# Exploring a minibinder's interface with a DNA repair methyltransferase

The surface we are looking at was a patchwork of helices and loops, with charged side chains, small polar residues and accessible backbone. It belonged to methylated-DNA--protein-cysteine methyltransferase from Flavobacteriales, or possibly one domain of it, and a 73-residue minibinder covered it.

Here is the target: MSTIYFETVETPIGSMHLAITSKGIAMFEYPIEERLQTHRKMLLDKHQETDICPEKEVEEVKKQVDNYFNGTRKHFDLPLDLYGTSFQCEVWRSLQKIPFGKTMSYLELATSMNQPKSVRAVAQANGQNHIAIIVPCHRIVGSSGKLTGYSGELWRKEKLLSLERGQEMLPF

And here is the starting binder: QRKYSVEEYREYQGEKLVEFLKEFRTDFGLYGYTEESIRKLIDNMSDEDFIDLLDIYGDEEVEEFMDEYKENQ

This is the structural model for those sequences.
């Protein structure tokens, strides 16, 4: 059984809960207990928790996240350990192709995957993303361009989108 | 020749959306919401927001309505 290391990473929009395996980032979640309990349990069913910090990997995550929030980084270069069905992982990988400062509708994402009839399943997979910000599920919006639900709550989605559009320097 | 107004369709499809949001509550950030507060959320959202929600999470029976609604906008 592979090992998993957990740590908290401070950001302007909350204390993120990071989980790292030998393959990469397995979790980057907002500090919302109801959701964290579910995702921690899923990971601990598959991995043995370790206290041994993979210091270089953690430092790189913190550096890239800090640079994203201070405006000097627009996309992440971090290995990911995606846990989900083949379809979920395909959605999450497709999300990573959406550029910083751009948005896509759920239909547009499904169409880009050659699955335009799977909009509902794409939307569900988007909401089930375990690696917030780095896998940019916040860049998917409704057909009208308005914000629809977000597992980090809409205020966080609004702050991320505002940061990416250059319309607001997030006060920290 | 529209079969239903958005208001009438809220009554027809609203309960199905309540059940959907209840099942996927945390994916929508609805922490601490009850079935009753989810129902109030749907009842009180704008027509535009309701249509966006149907467009994403509606099932096959809403496709004809969505086609008709979009044609008349």
């Amino acid at each position: 059984m592979s090992t998993i290391y957990f740590e908290t990473v401070e950001t302007p929009i909350g204390s993120m809960h990071l989980a790292i395996t030998s393959k990469g980032i397995a979790m980057f979640e907002y500090p919302i207990e109801e959701r964290l309990q579910t995702h921690r349990k899923m990971l601990l069913d598959k991995h043995q928790e370790t206290d041994i910090c993979p210091e270089k990997e953690v430092e790189e995550v913190k550096k890239q996240v800090d640079n994203y929030f201070n405006g000097t980084r627009k996309h992440f270069d971090l290995p990911l350990d995606l846990y989900g069905t083949s379809f979920q992982c395909e959605v999450w990988r497709s999300l990573q192709k959406i550029p910083f400062g751009k948005t896509m509708s759920y239909l547009e994402l499904a169409t880009s995957m050659n699955q335009p009839k799977s909009v509902r399943a794409v939307a569900q997979a988007n909401g089930q993303n375990h690696i917030a910000i780095i896998v940019p599920c916040h860049r998917i919006v409704g057909s009208s361009g308005k914000l629809t639900g977000y597992s980090g709550e809409l205020w966080r989605k609004e702050k991320l989108l505002s940061l990416e559009r250059g319309q607001e320097m997030l006060p920290f | 020749q529209r079969k239903y107004s958005v208001e009438e369709y809220r009554e027809y499809q609203g309960e199905k959306l309540v059940e959907f949001l209840k099942e996927f509550r945390t994916d929508f950030g609805l922490y601490g919401y009850t079935e009753e507060s989810i129902r109030k959320l749907i009842d009180n959202m704008s027509d535009e927001d309701f249509i966006d929600l149907l467009d994403i999470y509606g099932d096959e029976e809403v496709e004809e309505f969505m086609d008709e609604y979009k044609e008349n906008q």

At the outset, the binder's first helix and the following loop lay against target residues including E34, R35, Q124 and the stretch from G149 to E153. Its third helix reached the target's Y106, R120 and S143 to K146. Each new design mutated the best design so far. All structures and outcomes came from computational prediction, and real binding may differ.

## 1. F28→R + I56→L

In the F28→R + I56→L variant, the binder's predicted hold on the target was much weaker. F28, in the first helix, had rested on the target's G149, and I56, in the third, on its Y106. Afterward the binder had no reliable placement. A charge replacing a ring, or altered branching, could each have spoiled the fit. We kept the starting design.

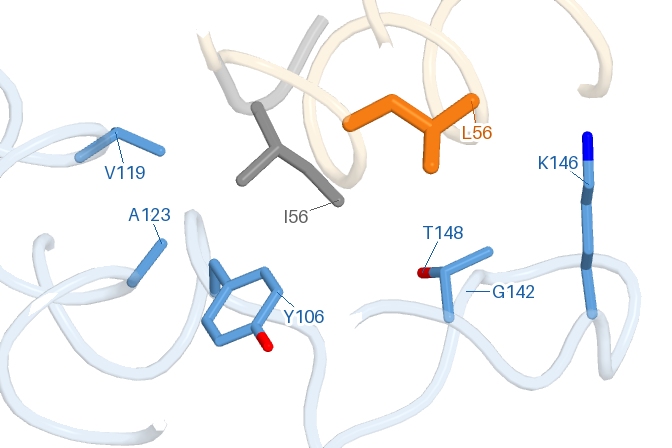
I56→L is shown near target Y106, V119 and T148, with the old side chain gray, the new one orange and target residues blue. Dashes in these pictures mark polar contacts in a single prediction; only those that persist from model to model count as bonds in the text.

## 2. D55→E

D55→E, placed in the starting design, shifted predicted binding favorably. This third-helix residue kept its hydrogen bond to the target's S143 and now also lay against target L107. Glutamate has one more methylene than aspartate, which probably let it reach the leucine while still serving the serine. This became the best design so far.

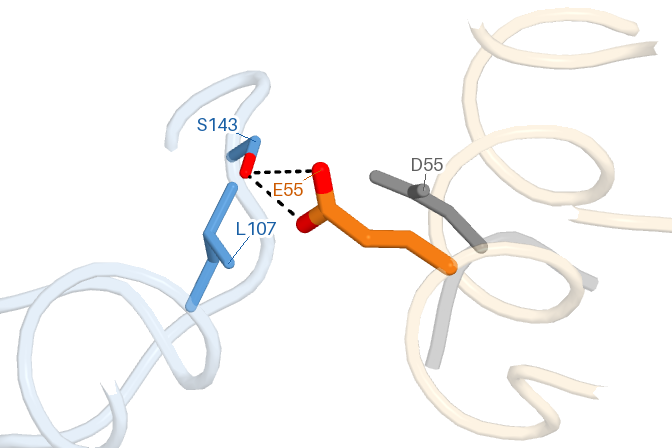
D55→E is shown with target L107 and S143.

## 3. E48→D + E55→D + I56→M

E48→D + E55→D + I56→M in the third helix likely made a far poorer binder. D48 preserved the salt bridge to target K146, but D55 only grazed target L107 and S143. M56 stayed on target Y106 while losing isoleucine's contact with T148 and its backbone hydrogen bond to R120. The damage plausibly came from positions 55 and 56, and we kept none of these mutations.

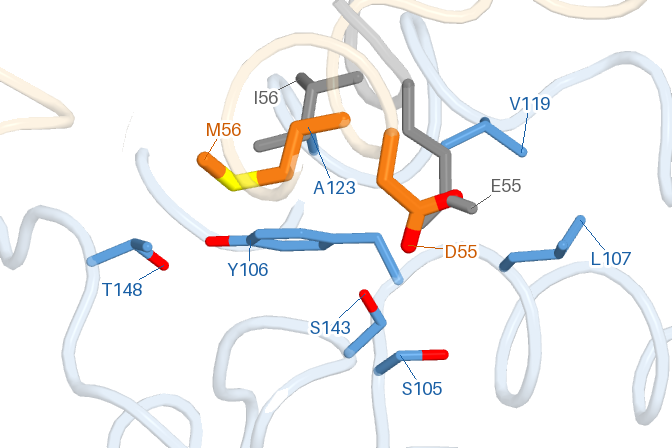
I56→M and E55→D are shown among target Y106, L107, S143 and T148.

## 4. D27→M + D49→N

With D27→M + D49→N, the modelled hold was essentially unchanged. In the first helix, M27 gave up the salt bridge to target R35 but spread across Q124, G127 and Q128, keeping its backbone hydrogen bond to target S151. In the third helix, N49 settled against target K146, which aspartate had only brushed. New packing may have offset the lost charge pair. The pair was not carried forward.

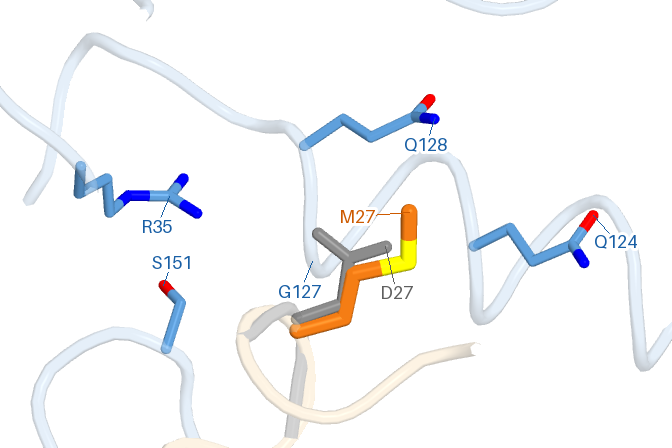
D27→M is shown with target R35, Q124, G127, Q128 and S151.

## 5. F20→I + F24→W + T26→I

Adding F20→I + F24→W + T26→I shifted predicted binding sharply for the worse. These first-helix positions had touched the target's R120, Q124 and E34, respectively, and now no dependable complex emerged. All three partners were polar or charged, perhaps an awkward setting for the reshaped hydrophobic face, but no single mutation could be blamed. We left all three behind.

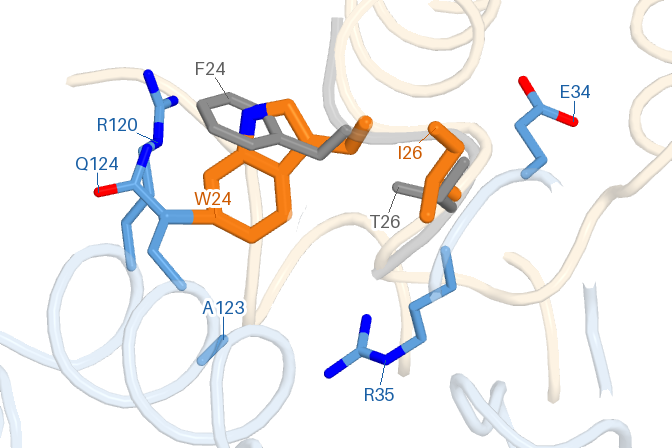
T26→I and F24→W are shown near target E34, R120 and Q124.

## 6. K22→V + R25→E + E63→L

K22→V + R25→E + E63→L likely gave a poorer binder than the best design so far. Position 22 had no lasting target contact either way. Reversing the charge at 25, in the first helix, removed a salt bridge to target E34. In the fourth helix, L63 traded a salt bridge to target K117 for packing against K117 and V119.

The binder's E60 took up pairing with that lysine, but I56 and Y57 lost their backbone hydrogen bonds to target R120. The losses apparently outweighed the gains, and we discarded the design.

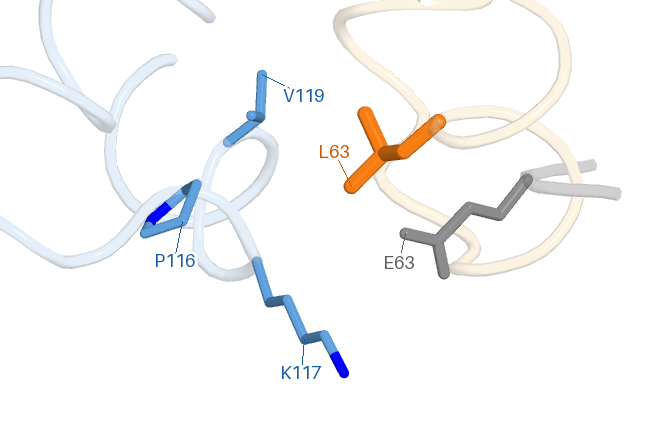
E63→L is shown with target P116, K117 and V119.

## 7. D27→N

In the D27→N variant, the computed hold was weaker. The neutral amide lost the salt bridge to target R35 and instead hydrogen-bonded to the backbone of target Q124. Binder I56 also lost its backbone bond to target R120. Losing the charge may have mattered because, unlike methionine earlier, asparagine offered little extra packing in return. We did not keep it.

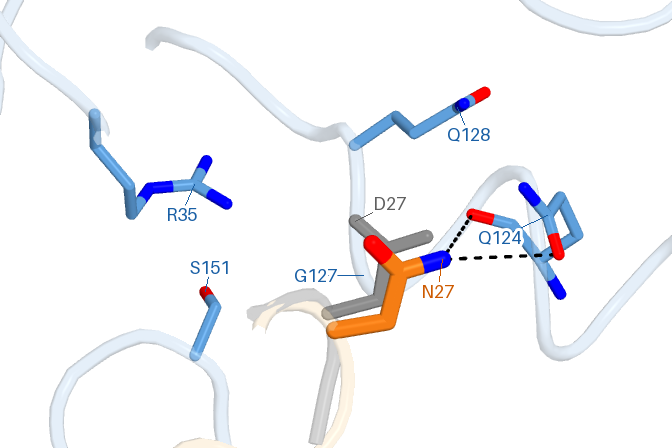
D27→N is shown with target R35, Q124, G127 and S151.

## 8. F24→E + D27→N + D49→E

F24→E + D27→N + D49→E, placed in the best design so far, moved predicted binding in a favorable direction. E24 still lay against target Q124 and added a hydrogen bond that phenylalanine could not make. N27 now hydrogen-bonded to target R35, and the longer E49 reached target K146.

Notice that the asparagine had been unfavorable alone. Its companions may have outweighed it or changed its setting, though neither was tested separately. We carried all three forward.

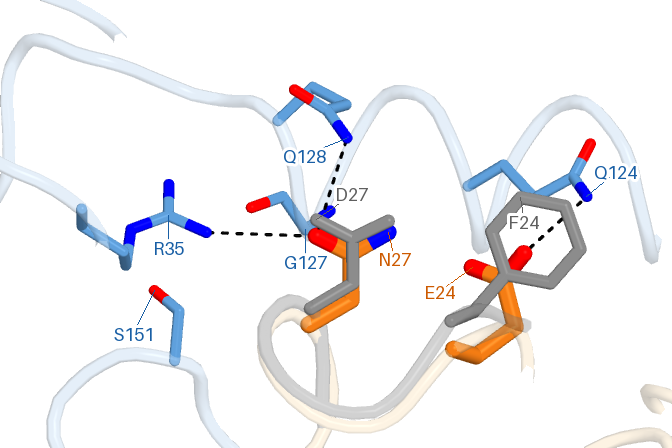
D27→N and F24→E are shown with target R35, Q124, G127 and S151.

## 9. E23→D

E23→D in the binder was likely far poorer than the best design so far. E23, in the first helix, had no persistent target contact, yet shortening it left the binder without a trustworthy position. The contacts did not explain this, although aspartate's lower helix propensity was one possibility. Glutamate stayed.

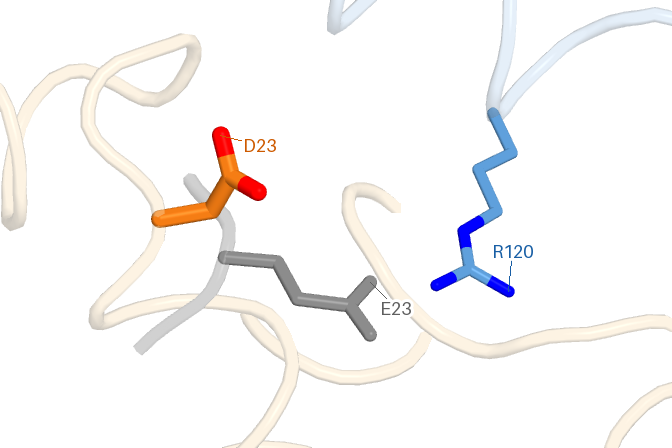
E23→D is shown near target R120.

## 10. E48→D

With E48→D alone, the expected hold was about the same. By this stage E48 only skimmed target S144 and K146, and the aspartate rested on S144. This part of the third helix seemed to tolerate either acid, and the best design so far stood.

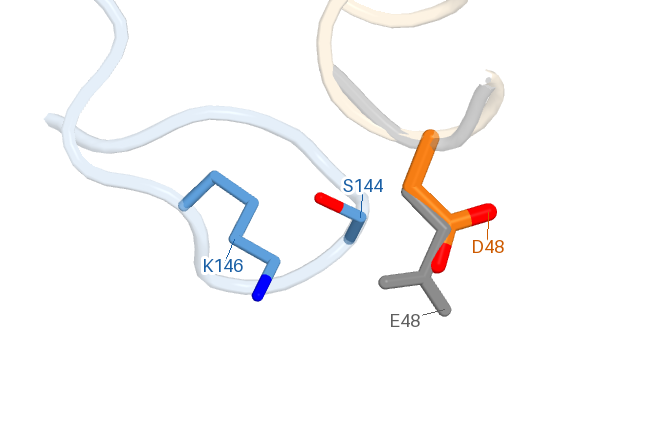
E48→D is shown with target S144 and K146.

## 11. D52→Q

Introducing D52→Q shifted predicted binding strongly for the worse. From the third helix, D52 had nestled against target G142 and S144, hydrogen-bonding to the backbone of S143 and S144 and to the S144 side chain. With glutamine, no convincing complex formed. A short carboxylate probably suited this loop's hydrogen-bond donors better than a longer, neutral amide. We retained aspartate.

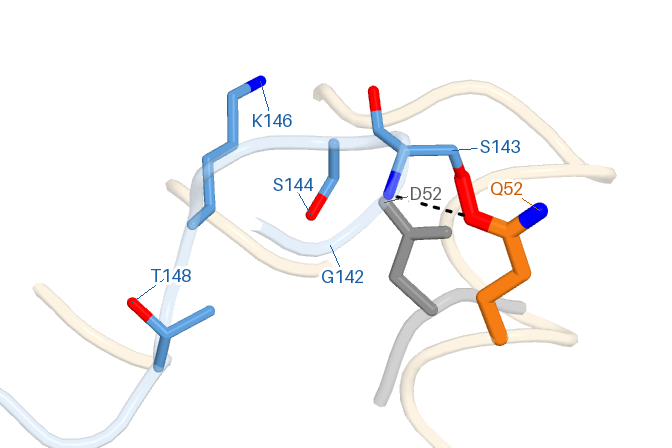
D52→Q is shown beside target G142, S143 and S144.

## 12. G14→L + K40→E + E48→D

G14→L + K40→E + E48→D likely made a poorer binder. Positions 14 and 40, in the first and second helices, had no steady hold on the target before or after, and D48 merely brushed target S143. Yet the binder shifted, with E24 leaving target Q124, T26 leaving target E34, and new backbone bonds forming to target Q128. Since E48→D alone had been neutral, an indirect effect of the other mutations seemed plausible. We set the design aside.

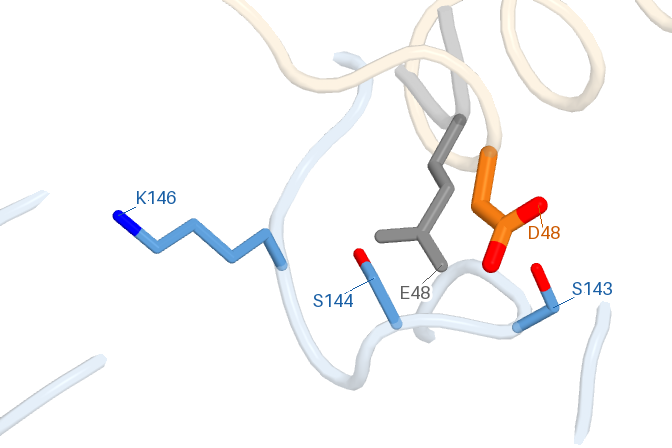
E48→D is shown with target S143, S144 and K146.

## 13. Q13→M + E48→D

In the Q13→M + E48→D variant, the predicted hold was stronger. D48 lay against both target S144 and K146, and binder E60 gained a salt bridge to target K117. Position 13, in the first helix, made no regular target contact with either side chain. Because E48→D alone had changed little, methionine probably contributed, although the contacts did not show how. This became the best design so far.

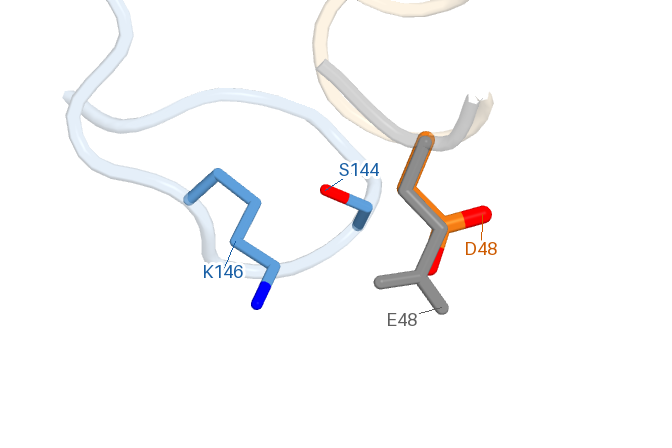
E48→D is shown beside target S144 and K146.

## 14. Y31→F

Y31→F, placed in that design, shifted modelled binding very unfavorably. Y31, in the loop after the first helix, had lain against target I32, S151 and E153 and hydrogen-bonded to the S151 backbone. Without the hydroxyl, the ring moved to target E34 and R35, and the whole binder shifted. That hydroxyl apparently helped fix the binder's position, so we kept tyrosine.

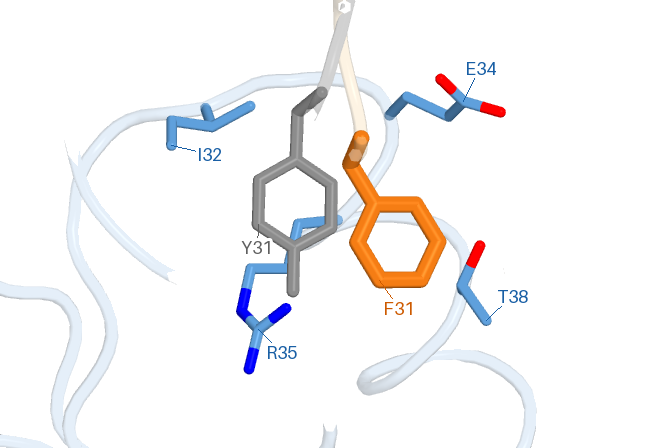
Y31→F is shown near target I32, E34 and R35, with the old binder laid onto the new pose.

## 15. F28→H + E55→N

F28→H + E55→N likely produced a much poorer binder, with no well-defined position on the target. F28 had shared a backbone hydrogen bond with target Y150, while E55 had spanned target L107 and S143. A more polar ring might have unsettled the former, and a shorter, neutral side chain the latter. Neither was isolated, and neither was kept.

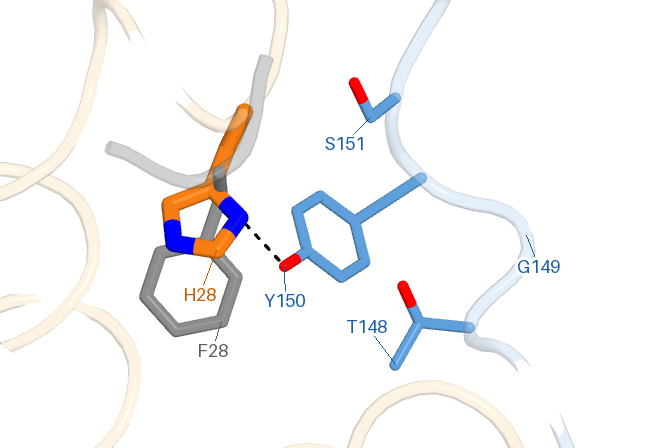
F28→H is shown with target T148, G149, Y150 and S151.

## 16. E24→W + E55→S

With E24→W + E55→S, the computed hold was far weaker. W24 still touched target Q124 but lost the hydrogen bond. S55 let go of target L107 and S143 and only grazed V119, presumably for lack of reach. Binder D48 and E49 also lost contacts with target S144 and K146, respectively. We kept both glutamates.

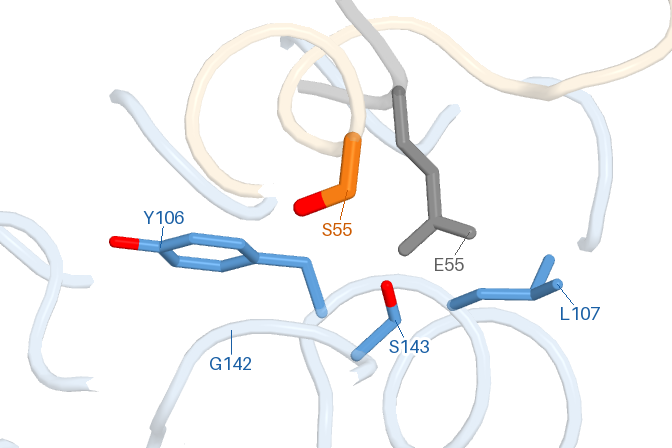
E55→S is shown near target Y106, L107 and S143.

## What this target wants from a binder

The best design overall was design 13, carrying Q13→M + F24→E + D27→N + E48→D + D49→E + D55→E. It was predicted to bind far better than the starting design, with a confidently modelled interface.

Here is its sequence: QRKYSVEEYREYMGEKLVEFLKEERTNFGLYGYTEESIRKLIDNMSDDEFIDLLEIYGDEEVEEFMDEYKENQ

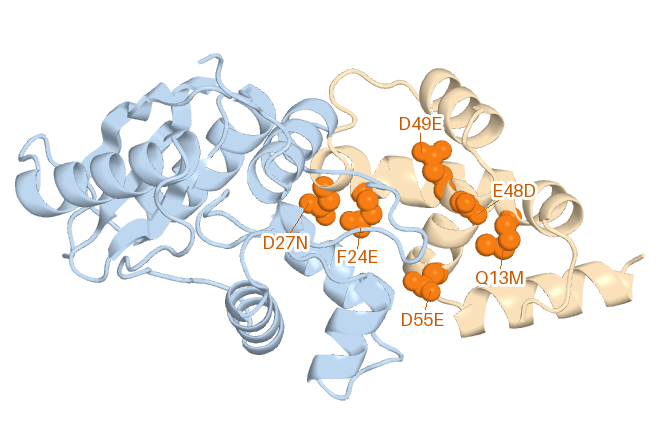
The final complex is shown with the target pale blue, the binder pale orange and the side chains that differ from the start as orange spheres.

The predictions favored acids of particular lengths on the binder's third helix: a short aspartate at 52 for the target's G142 to S144 loop, and a longer glutamate at 55 for its S143 and L107. They also favored tyrosine at binder position 31, with its hydroxyl available to the target's S151 backbone. Single mutations supported each of these choices.

Evidence from combined mutations favored hydrophobic F28 and I56, whose backbones bonded to target Y150 and R120, along with F20 against target R120 and R25 opposite target E34. Binder E24, N27 and E49 were favored as a set, facing target Q124, R35 and K146. Position 48 accepted either acid, and M13 appeared helpful beside D48 in the sequence changes of design 13.

The predictions argued against shortening position 55, putting glutamine at 52, removing the hydroxyl at 31 or making D27→N alone. Designs with tryptophan at 24 or a polar residue at 28 also fared badly, though always with other mutations present. Even positions without steady target contact called for care, as E23→D showed.